User: The target is the S1 motif domain of the rRNA biogenesis protein RRP5 from Arabidopsis thaliana: EVHQRVSAVVEIVKEQHLVLSIPEHGYTIGYASVSDYNTQKLPVKQFSTGQSVVASVKAVQNPLTSGRLLLLLD

The starting antibody Fv, numbered sequentially along each chain, is: VH: EVQLLESGGGVVQPGGSLRLSCAASGFSFSYLNMNWVRQAPGRGLEWVSAIFADGGSTYYADSVKGRFTISRDNSKNTLYLQMNSLRAEDTAVYYCAKLELHGRISGGELDFDYWGQGTLVTVSS VL: DIVMTQSPLSLPVTPGEPASISCRSSQSVKFEGSLDLLDWYLQKPGQSPQLLIYLADDRASGVPDRFSGSGSGTDFTLKISRVEAEDVGVYYCMQTVQFPYTFGQGTRLEIK

In silico complex, binder last:
């Protein structure tokens, strides 16, 4: 699942992170930095609740992620 | 509609055992980490145990480690807590809880934490 | 373990007046350097706990806007701008940044 690309929906926009849901994986929640991308490119545009994005799995749930799924935005 | 229903509580003697069950419905149980939280009468909340969605990763509070075993059966949407070597201080209402955010199937809104109504475990001679 | 310390432990309030509850953690509750994994719960008499605030300052669905959360890192505050009779109960903060998950001791809010 690490490196797997997923289509996700923005649920909450925080100052430095997005809370994303993944419909095809049972609406599991993943967390992604707004400034840490696969491509290292920092977008200027803002994100909106309900927006679709593409992301990659950075880390599956484990104790070091506090049981949370981490994602990287494309 | 989300429901969590605990069962299996009762009165047992010190040193005894009980097995709690939590039947889940109305959400994607197999994708979520699940927790047991307890509350002794007139006292605050205490986290007891967690199990990850894969069923292999389990975690326990020090107060129950070695005596309690959390497990799940994703095919039956059921969470379990096997409690052995029970002590008087284990007397509490035990809640089954989802403590993580989860997206709704209809999209656009988050499902928040869910707690069952609890099942009472009384350990007394 | 992260110790969560609430203040005050008992909070009598006149209806219509504001209320404020403090929660301090012995270690940072920041996840990934930014997200505060700090939740606030209300347990009304005879009920299971219900979520009020998650991620330090986001209100759960259906929670009135008189409830607000603030703070970061180790110091957090729950405020009720105008207390109503239905707000009576015990308030808990909780961290979920690391196992074991831990709660504050609870703050009992009562109408005086």
């Amino acid at each position: 699942e690490v490196h797997q690309r997923v289509s996700a929906v923005v649920e909450i926009v925080k100052e430095q992170h997005l809370v994303l849901s993944i419909p095809e994986h049972g609406y599991t929640i993943g967390y992604a930095s707004v400034s840490d991308y696969n491509t290292q490119k920092l977008p200027v545009k803002q994100f909106s609740t309900g927006q679709s994005v593409v992301a990659s799995v950075k880390a599956v749930q484990n104790p070091l992620t506090s049981g949370r799924l981490l994602l990287l935005l494309d | 509609e989300v429901q969590l229903l605990e069962s299996g509580g009762g009165v047992v003697q010190p040193g005894g055992s009980l097995r709690l069950s939590c039947a889940a419905s109305g959400f994607s149980f197999s994708y979520l980490n699940m927790n047991w939280v307890r509350q002794a009468p007139g006292r605050g909340l205490e986290w007891v145990s967690a199990i990850f969605a894969d069923g292999g990763s389990t975690y326990y509070a020090d107060s129950v480690k070695g005596r309690f075993t959390i497990s799940r059966d994703n095919s039956k949407n059921t969470l379990y807590l096997q409690m052995n070597s029970l002590r008087a201080e284990d007397t509490a209402v035990y809640y089954c809880a989802k403590l993580e955010l989860h997206g709704r199937i209809s999209g656009g809104e988050l499902d928040f934490d869910y707690w069952g109504q609890g099942t009472l475990v009384t350990v007394s001679s | 373990d992260i110790v969560m310390t609430q203040s005050p432990l008992s909070l009598p309030v006149t209806p219509g007046e504001p209320a404020s509850i403090s929660c301090r953690s012995s270690q940072s509750v920041k996840f990934e350097g930014s997200l505060d994994l700090l939740d606030w719960y209300l347990q009304k008499p005879g009920q299971s706990p219900q979520l009020l605030i998650y991620l330090a300052d986001d209100r759960a669905s259906g929670v009135p806007d008189r409830f607000s959360g603030s703070g970061s890192g180790t110091d957090f505050t729950l405020k009720i701008s105008r207390v109503e009779a239905e707000d009576v109960g015990v308030y808990y903060c909780m961290q979920t940044v690391q196992f074991p998950y831990t709660f504050g001791q609870g703050t009992r809010l009562e109408i005086k």

Advisor: Every structure and outcome here is computed, so each gain or loss reflects a prediction rather than an experiment.

User: What does VH R104→K/D113→G do?

Advisor: Computed binding goes up, and this becomes the working design. In CDR-H3, R104 only grazes target Y27, whereas K104 packs against it, hydrogen-bonds backbone to backbone, and forms a salt bridge with target E11. VH L101 also gains a backbone bond to target Y31, while VH Y31 and N33 lose contacts. Position 113 makes no lasting contact either way, but the substitutions arrive together, so neither earns sole credit.

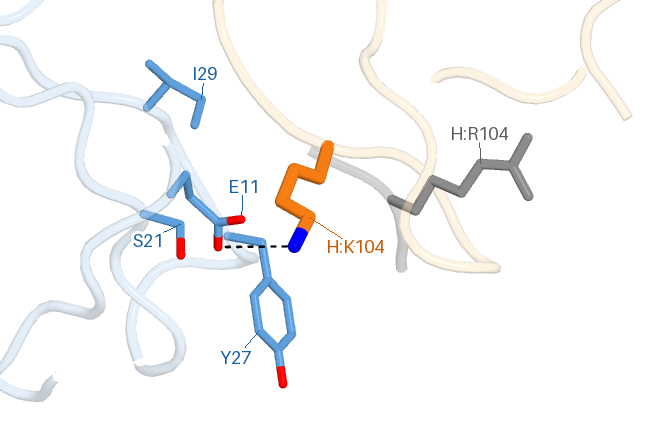
VH R104→K near target E11 and Y27, with the old binder overlaid on the new pose, the old side chain gray, the new one orange and target residues blue. These views use one predicted model apiece and draw its polar contacts as dashes; the text counts only contacts that most of the models share.

User: How about VL L55→G/D57→N?

Advisor: The pair is expected to hurt. Both CDR-L2 residues hold target K14. Glycine keeps the backbone bond but loses leucine's packing, and asparagine reduces a salt bridge to a hydrogen bond. Either change could loosen the hold on that lysine.

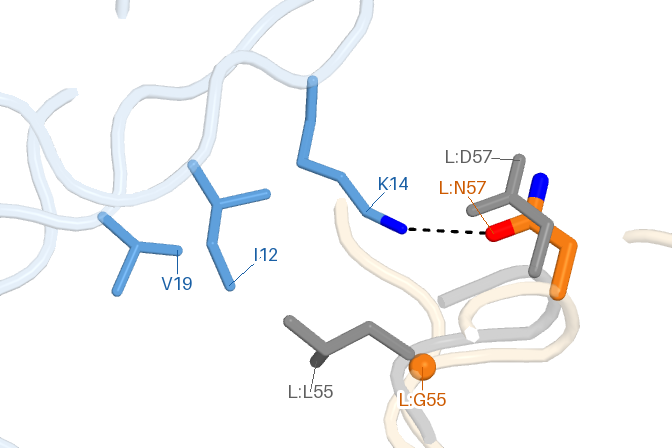
VL L55→G/D57→N beside target I12, K14 and V19.

User: And VL S34→G, in CDR-L1?

Advisor: Computed binding stays about level, so the working design stands. Serine packs against target Q16 and hydrogen-bonds to H17, while glycine hardly reaches either. Those contacts appear dispensable.

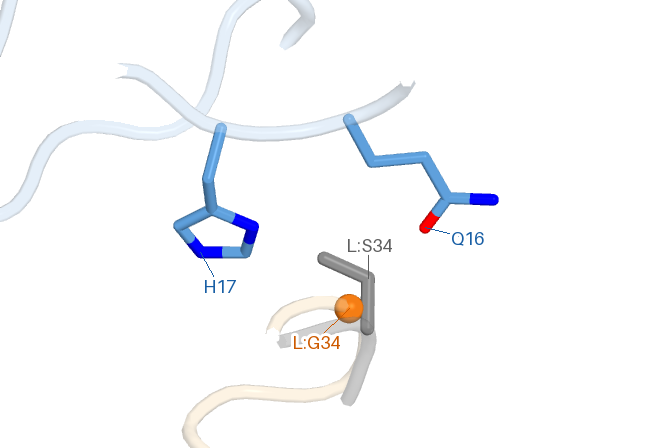
VL S34→G beside target Q16 and H17.

User: What happens with VH F52→I?

Advisor: There is no clear predicted change, and F52 stays. Its ring in CDR-H2 lies against target loop residues N62, P63, S66 and G67. Isoleucine only brushes the loop, but VH A53 and D54 pick up packing on target Q61 and P63, which may compensate.

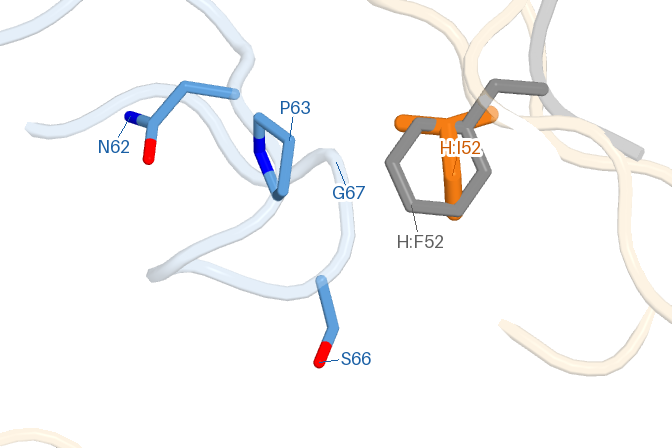
VH F52→I at target N62, P63, S66 and G67.

User: What about VL F31→Y?

Advisor: The prediction is about even, and it is not kept. Tyrosine preserves this CDR-L1 ring's packing on target T65, R68 and L70. It adds a hydrogen bond to the T65 backbone but loses contact with target Y31, plausibly an even trade.

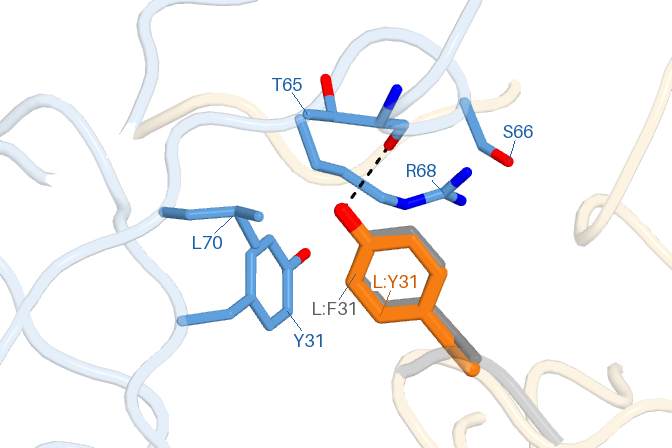
VL F31→Y among target Y31, T65, R68 and L70.

User: How does VL L35→Y fare?

Advisor: It is a predicted loss. Leucine in CDR-L1 sits against target K14, H17 and Y31. Tyrosine keeps the latter two and bonds to the backbone of target L18 and A32, but leaves K14, while VL S34 slips off target Q16. The new bonds apparently cannot offset that shift.

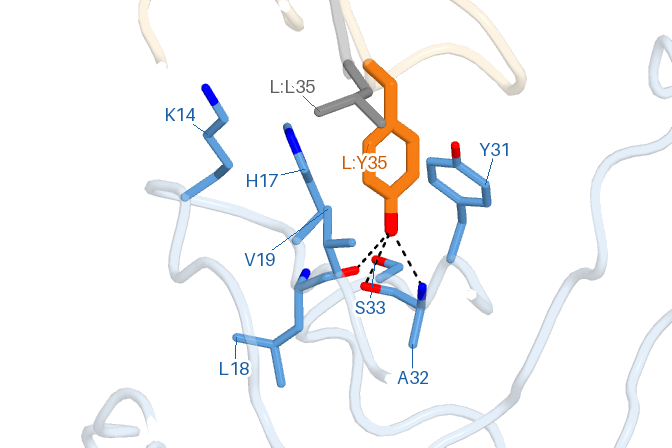
VL L35→Y near target K14, H17, L18, Y31 and A32.

User: And VL L35→F?

Advisor: Computed binding goes down here too. Phenylalanine packs on target H17, Y31 and A32, again giving up K14 and the neighboring Q16 contact. Since both rings behave alike, their shape is a likelier problem than tyrosine's hydroxyl.

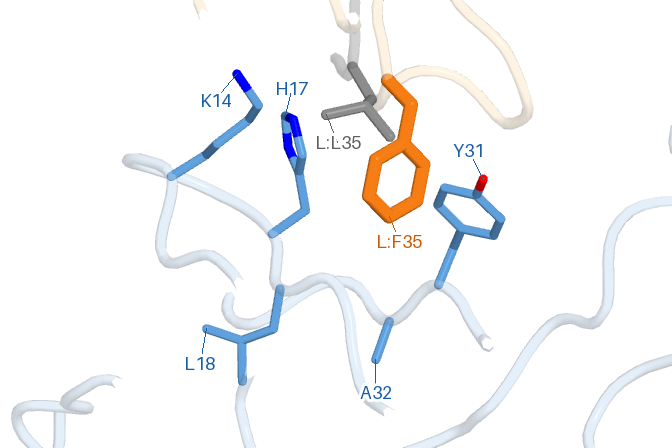
VL L35→F near target K14, H17, Y31 and A32.

User: What comes of VH N33→R with VL Y54→R?

Advisor: Together they are expected to hurt. In CDR-H1, R33 bonds to the backbone of target S66 and G67, which asparagine only skims, but brings positive charge close to target R68. In the VL framework, R54 largely loses tyrosine's packing on target I12. Repulsion, lost hydrophobic contact or both may be responsible.

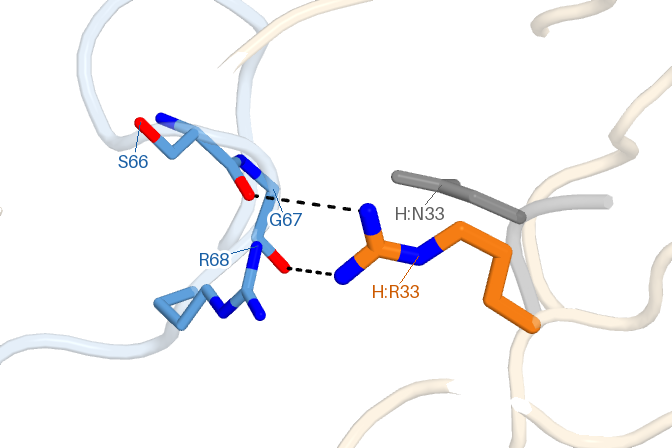
VH N33→R beside target S66, G67 and R68.

User: What about VH L32→N/K104→R?

Advisor: This gives a predicted loss that the contacts do not readily explain. Arginine now reproduces lysine's interactions with target E11 and Y27, so that salt bridge is not unique to lysine. VH 32 has no stable target contact as either residue, though it might support the shape of CDR-H1.

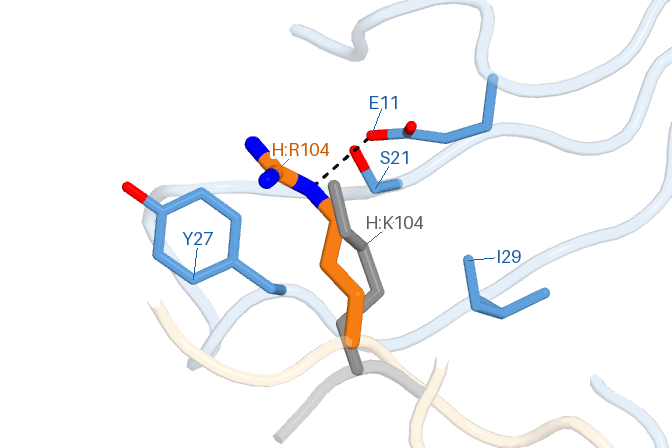
VH K104→R near target E11 and Y27.

User: What does VL L37→E do?

Advisor: Computed binding falls. Leucine in CDR-L1 packs on target R68, and glutamate keeps that contact while adding a salt bridge. However, VL F31 loses target Y31, and VH E100 and H102 lose packing on the target's R68 loop. The charge pair may not repay burying a carboxylate and disturbing its neighbors.

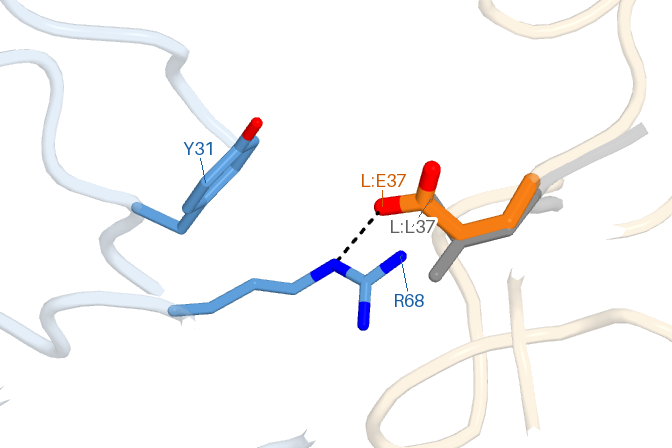
VL L37→E beside target Y31 and R68.

User: And VL T96→N, in CDR-L3?

Advisor: Predicted binding barely moves, so T96 remains. Both residues hydrogen-bond to target R68 through backbone and side chain, suggesting that either small polar residue can serve.

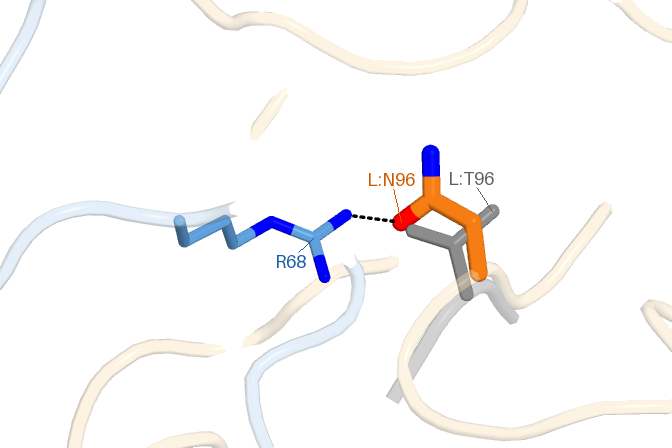
VL T96→N beside target R68.

User: How about VH H102→Q/G103→P?

Advisor: The combination is a predicted loss. H102 pairs backbone to backbone with target I29 and bonds to the G67 backbone, whereas Q102 here scarcely meets I29. Proline adds packing on target Y27 and I29, but VH L101 and K104 lose their backbone bonds to target Y31 and Y27. CDR-H3 seems to lose its pairing with the target strand.

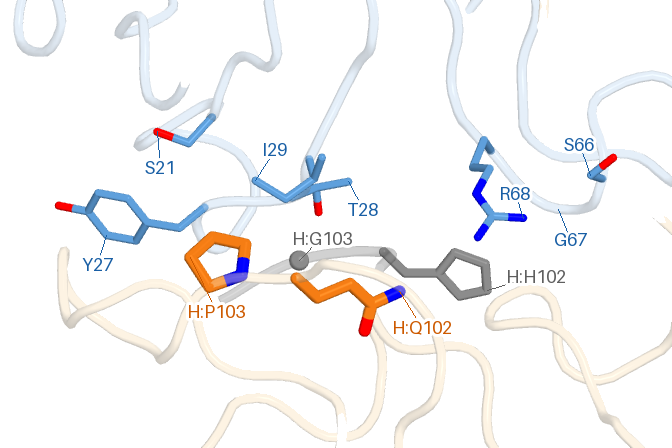
VH H102→Q/G103→P near target Y27, I29 and G67.

User: What happens with VL L37→F?

Advisor: It is expected to hurt. The ring keeps leucine's packing on target R68 and reaches target Y31, but VL F31 loses its own contact with that tyrosine. Glutamate causes the same loss, so leucine may simply fit best among these neighbors.

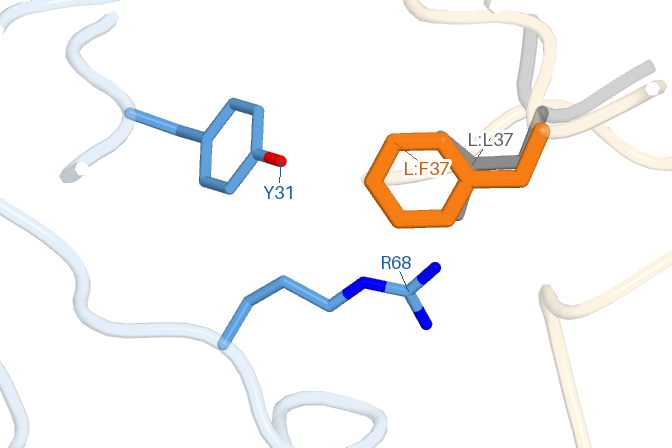
VL L37→F beside target Y31 and R68.

User: And VH F52→L?

Advisor: Computed binding is essentially unchanged, and the working design stays. Leucine keeps no steady hold on the target loop that phenylalanine covers, suggesting that the ring's contacts contribute little.

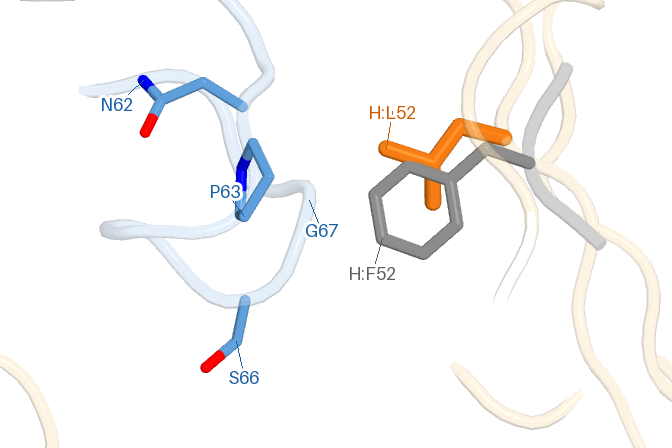
VH F52→L near target N62, P63, S66 and G67.

User: What does VH H102→Q do alone?

Advisor: It is a predicted gain and joins the working design. Glutamine retains the backbone pairing with target I29 and the bond to the G67 backbone, dropping only histidine's packing on G67. The contacts do not explain the gain. The result does implicate G103→P in the earlier loss, perhaps because proline restricts the backbone and lacks an amide hydrogen.

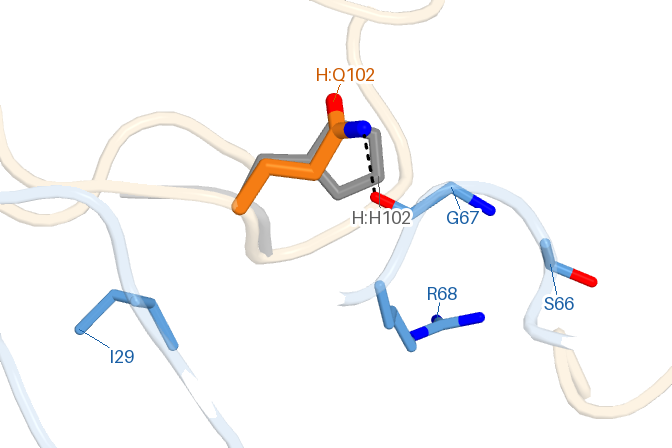
VH H102→Q near target I29, G67 and R68.

User: What about VH N33→T with VL S34→I?

Advisor: Computed binding goes down sharply. In this working design, N33 bonds to the target S66 backbone, and threonine loses that contact. I34 packs on target Q16 and H17 but cannot make serine's hydrogen bond. Glycine's earlier tolerance there points toward isoleucine's bulk or the VH substitution, though neither is isolated.

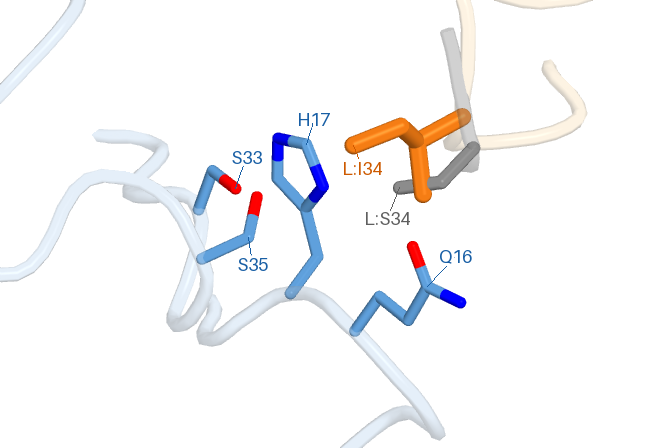
VL S34→I beside target Q16 and H17.

User: And VL L37→F/V97→A?

Advisor: The prediction is a loss. F37 again contacts target Y31 and R68 while VL F31 loses that tyrosine, and VH N33 loses its bond to target S66. In CDR-L3, valine and alanine both merely graze S66. L37→F alone is already expected to hurt, so it is the likelier cause.

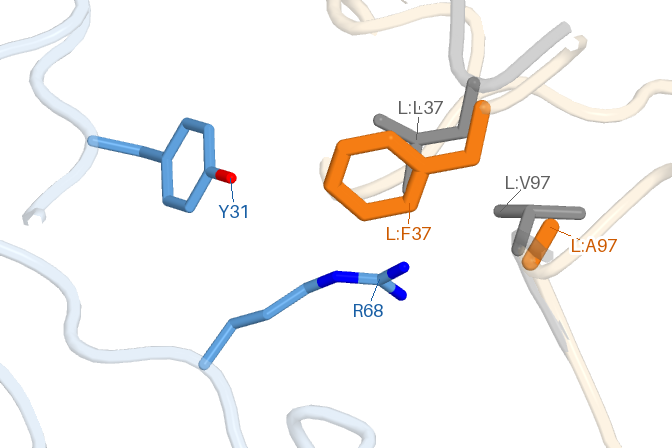
VL L37→F/V97→A, shown with target Y31 and R68.

User: What does VH F52→I do with Q102 in place?

Advisor: Computed binding goes up, and the substitution is kept. Isoleucine trades the ring's broad coverage for packing on target P63, while VH A53 meets target Q61 and VH D54 meets N62 and P63. The smaller side chain may let CDR-H2 settle closer. The same substitution is neutral alongside H102, so its benefit appears to depend on context.

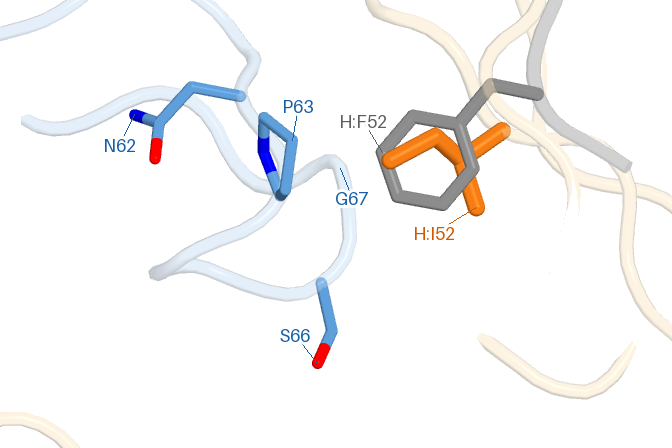
VH F52→I at target N62, P63, S66 and G67.

User: Which design is best overall?

Advisor: The one carrying VH F52→I/H102→Q/R104→K/D113→G, with VL unchanged. Its predicted binding is far better than the starting design's, and its interface is modelled with confidence.

Its sequence is: VH: EVQLLESGGGVVQPGGSLRLSCAASGFSFSYLNMNWVRQAPGRGLEWVSAIIADGGSTYYADSVKGRFTISRDNSKNTLYLQMNSLRAEDTAVYYCAKLELQGKISGGELDFGYWGQGTLVTVSS VL: DIVMTQSPLSLPVTPGEPASISCRSSQSVKFEGSLDLLDWYLQKPGQSPQLLIYLADDRASGVPDRFSGSGSGTDFTLKISRVEAEDVGVYYCMQTVQFPYTFGQGTRLEIK

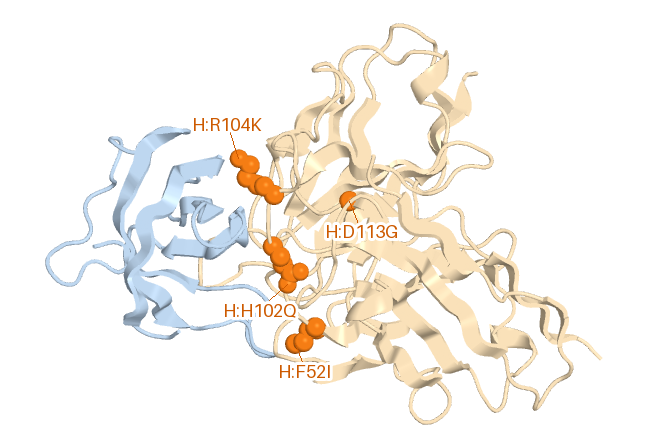
The final complex, with the target pale blue, the binder pale orange and side chains that differ from the start as orange spheres.

User: What does this target want from a binder?

Advisor: The predictions favor a CDR-H3 whose backbone bonds to target Y27, I29 and Y31, with glutamine at VH 102, glycine at 103 and a positive side chain at 104 facing target E11. Along the target loop from Q61 to R68, they favor isoleucine at VH 52 once Q102 is present, asparagine at VH 33 and a small polar residue at VL 96.

Elsewhere in VL, they favor an aromatic ring at 31, leucines at 35 and 37, and a small residue at 34. Target I12 and K14 appear well served by hydrophobic VL Y54 and L55, with acidic D57 and D58 meeting the lysine.

They disfavor rings at VL 35 or 37, glutamate at VL 37 and probably proline at VH 103. Positive charge near target R68 and bulk at VL 34 are suspect, though seen only in paired substitutions. An added hydrogen bond or salt bridge is no assurance of a predicted gain, especially when neighboring contacts give way.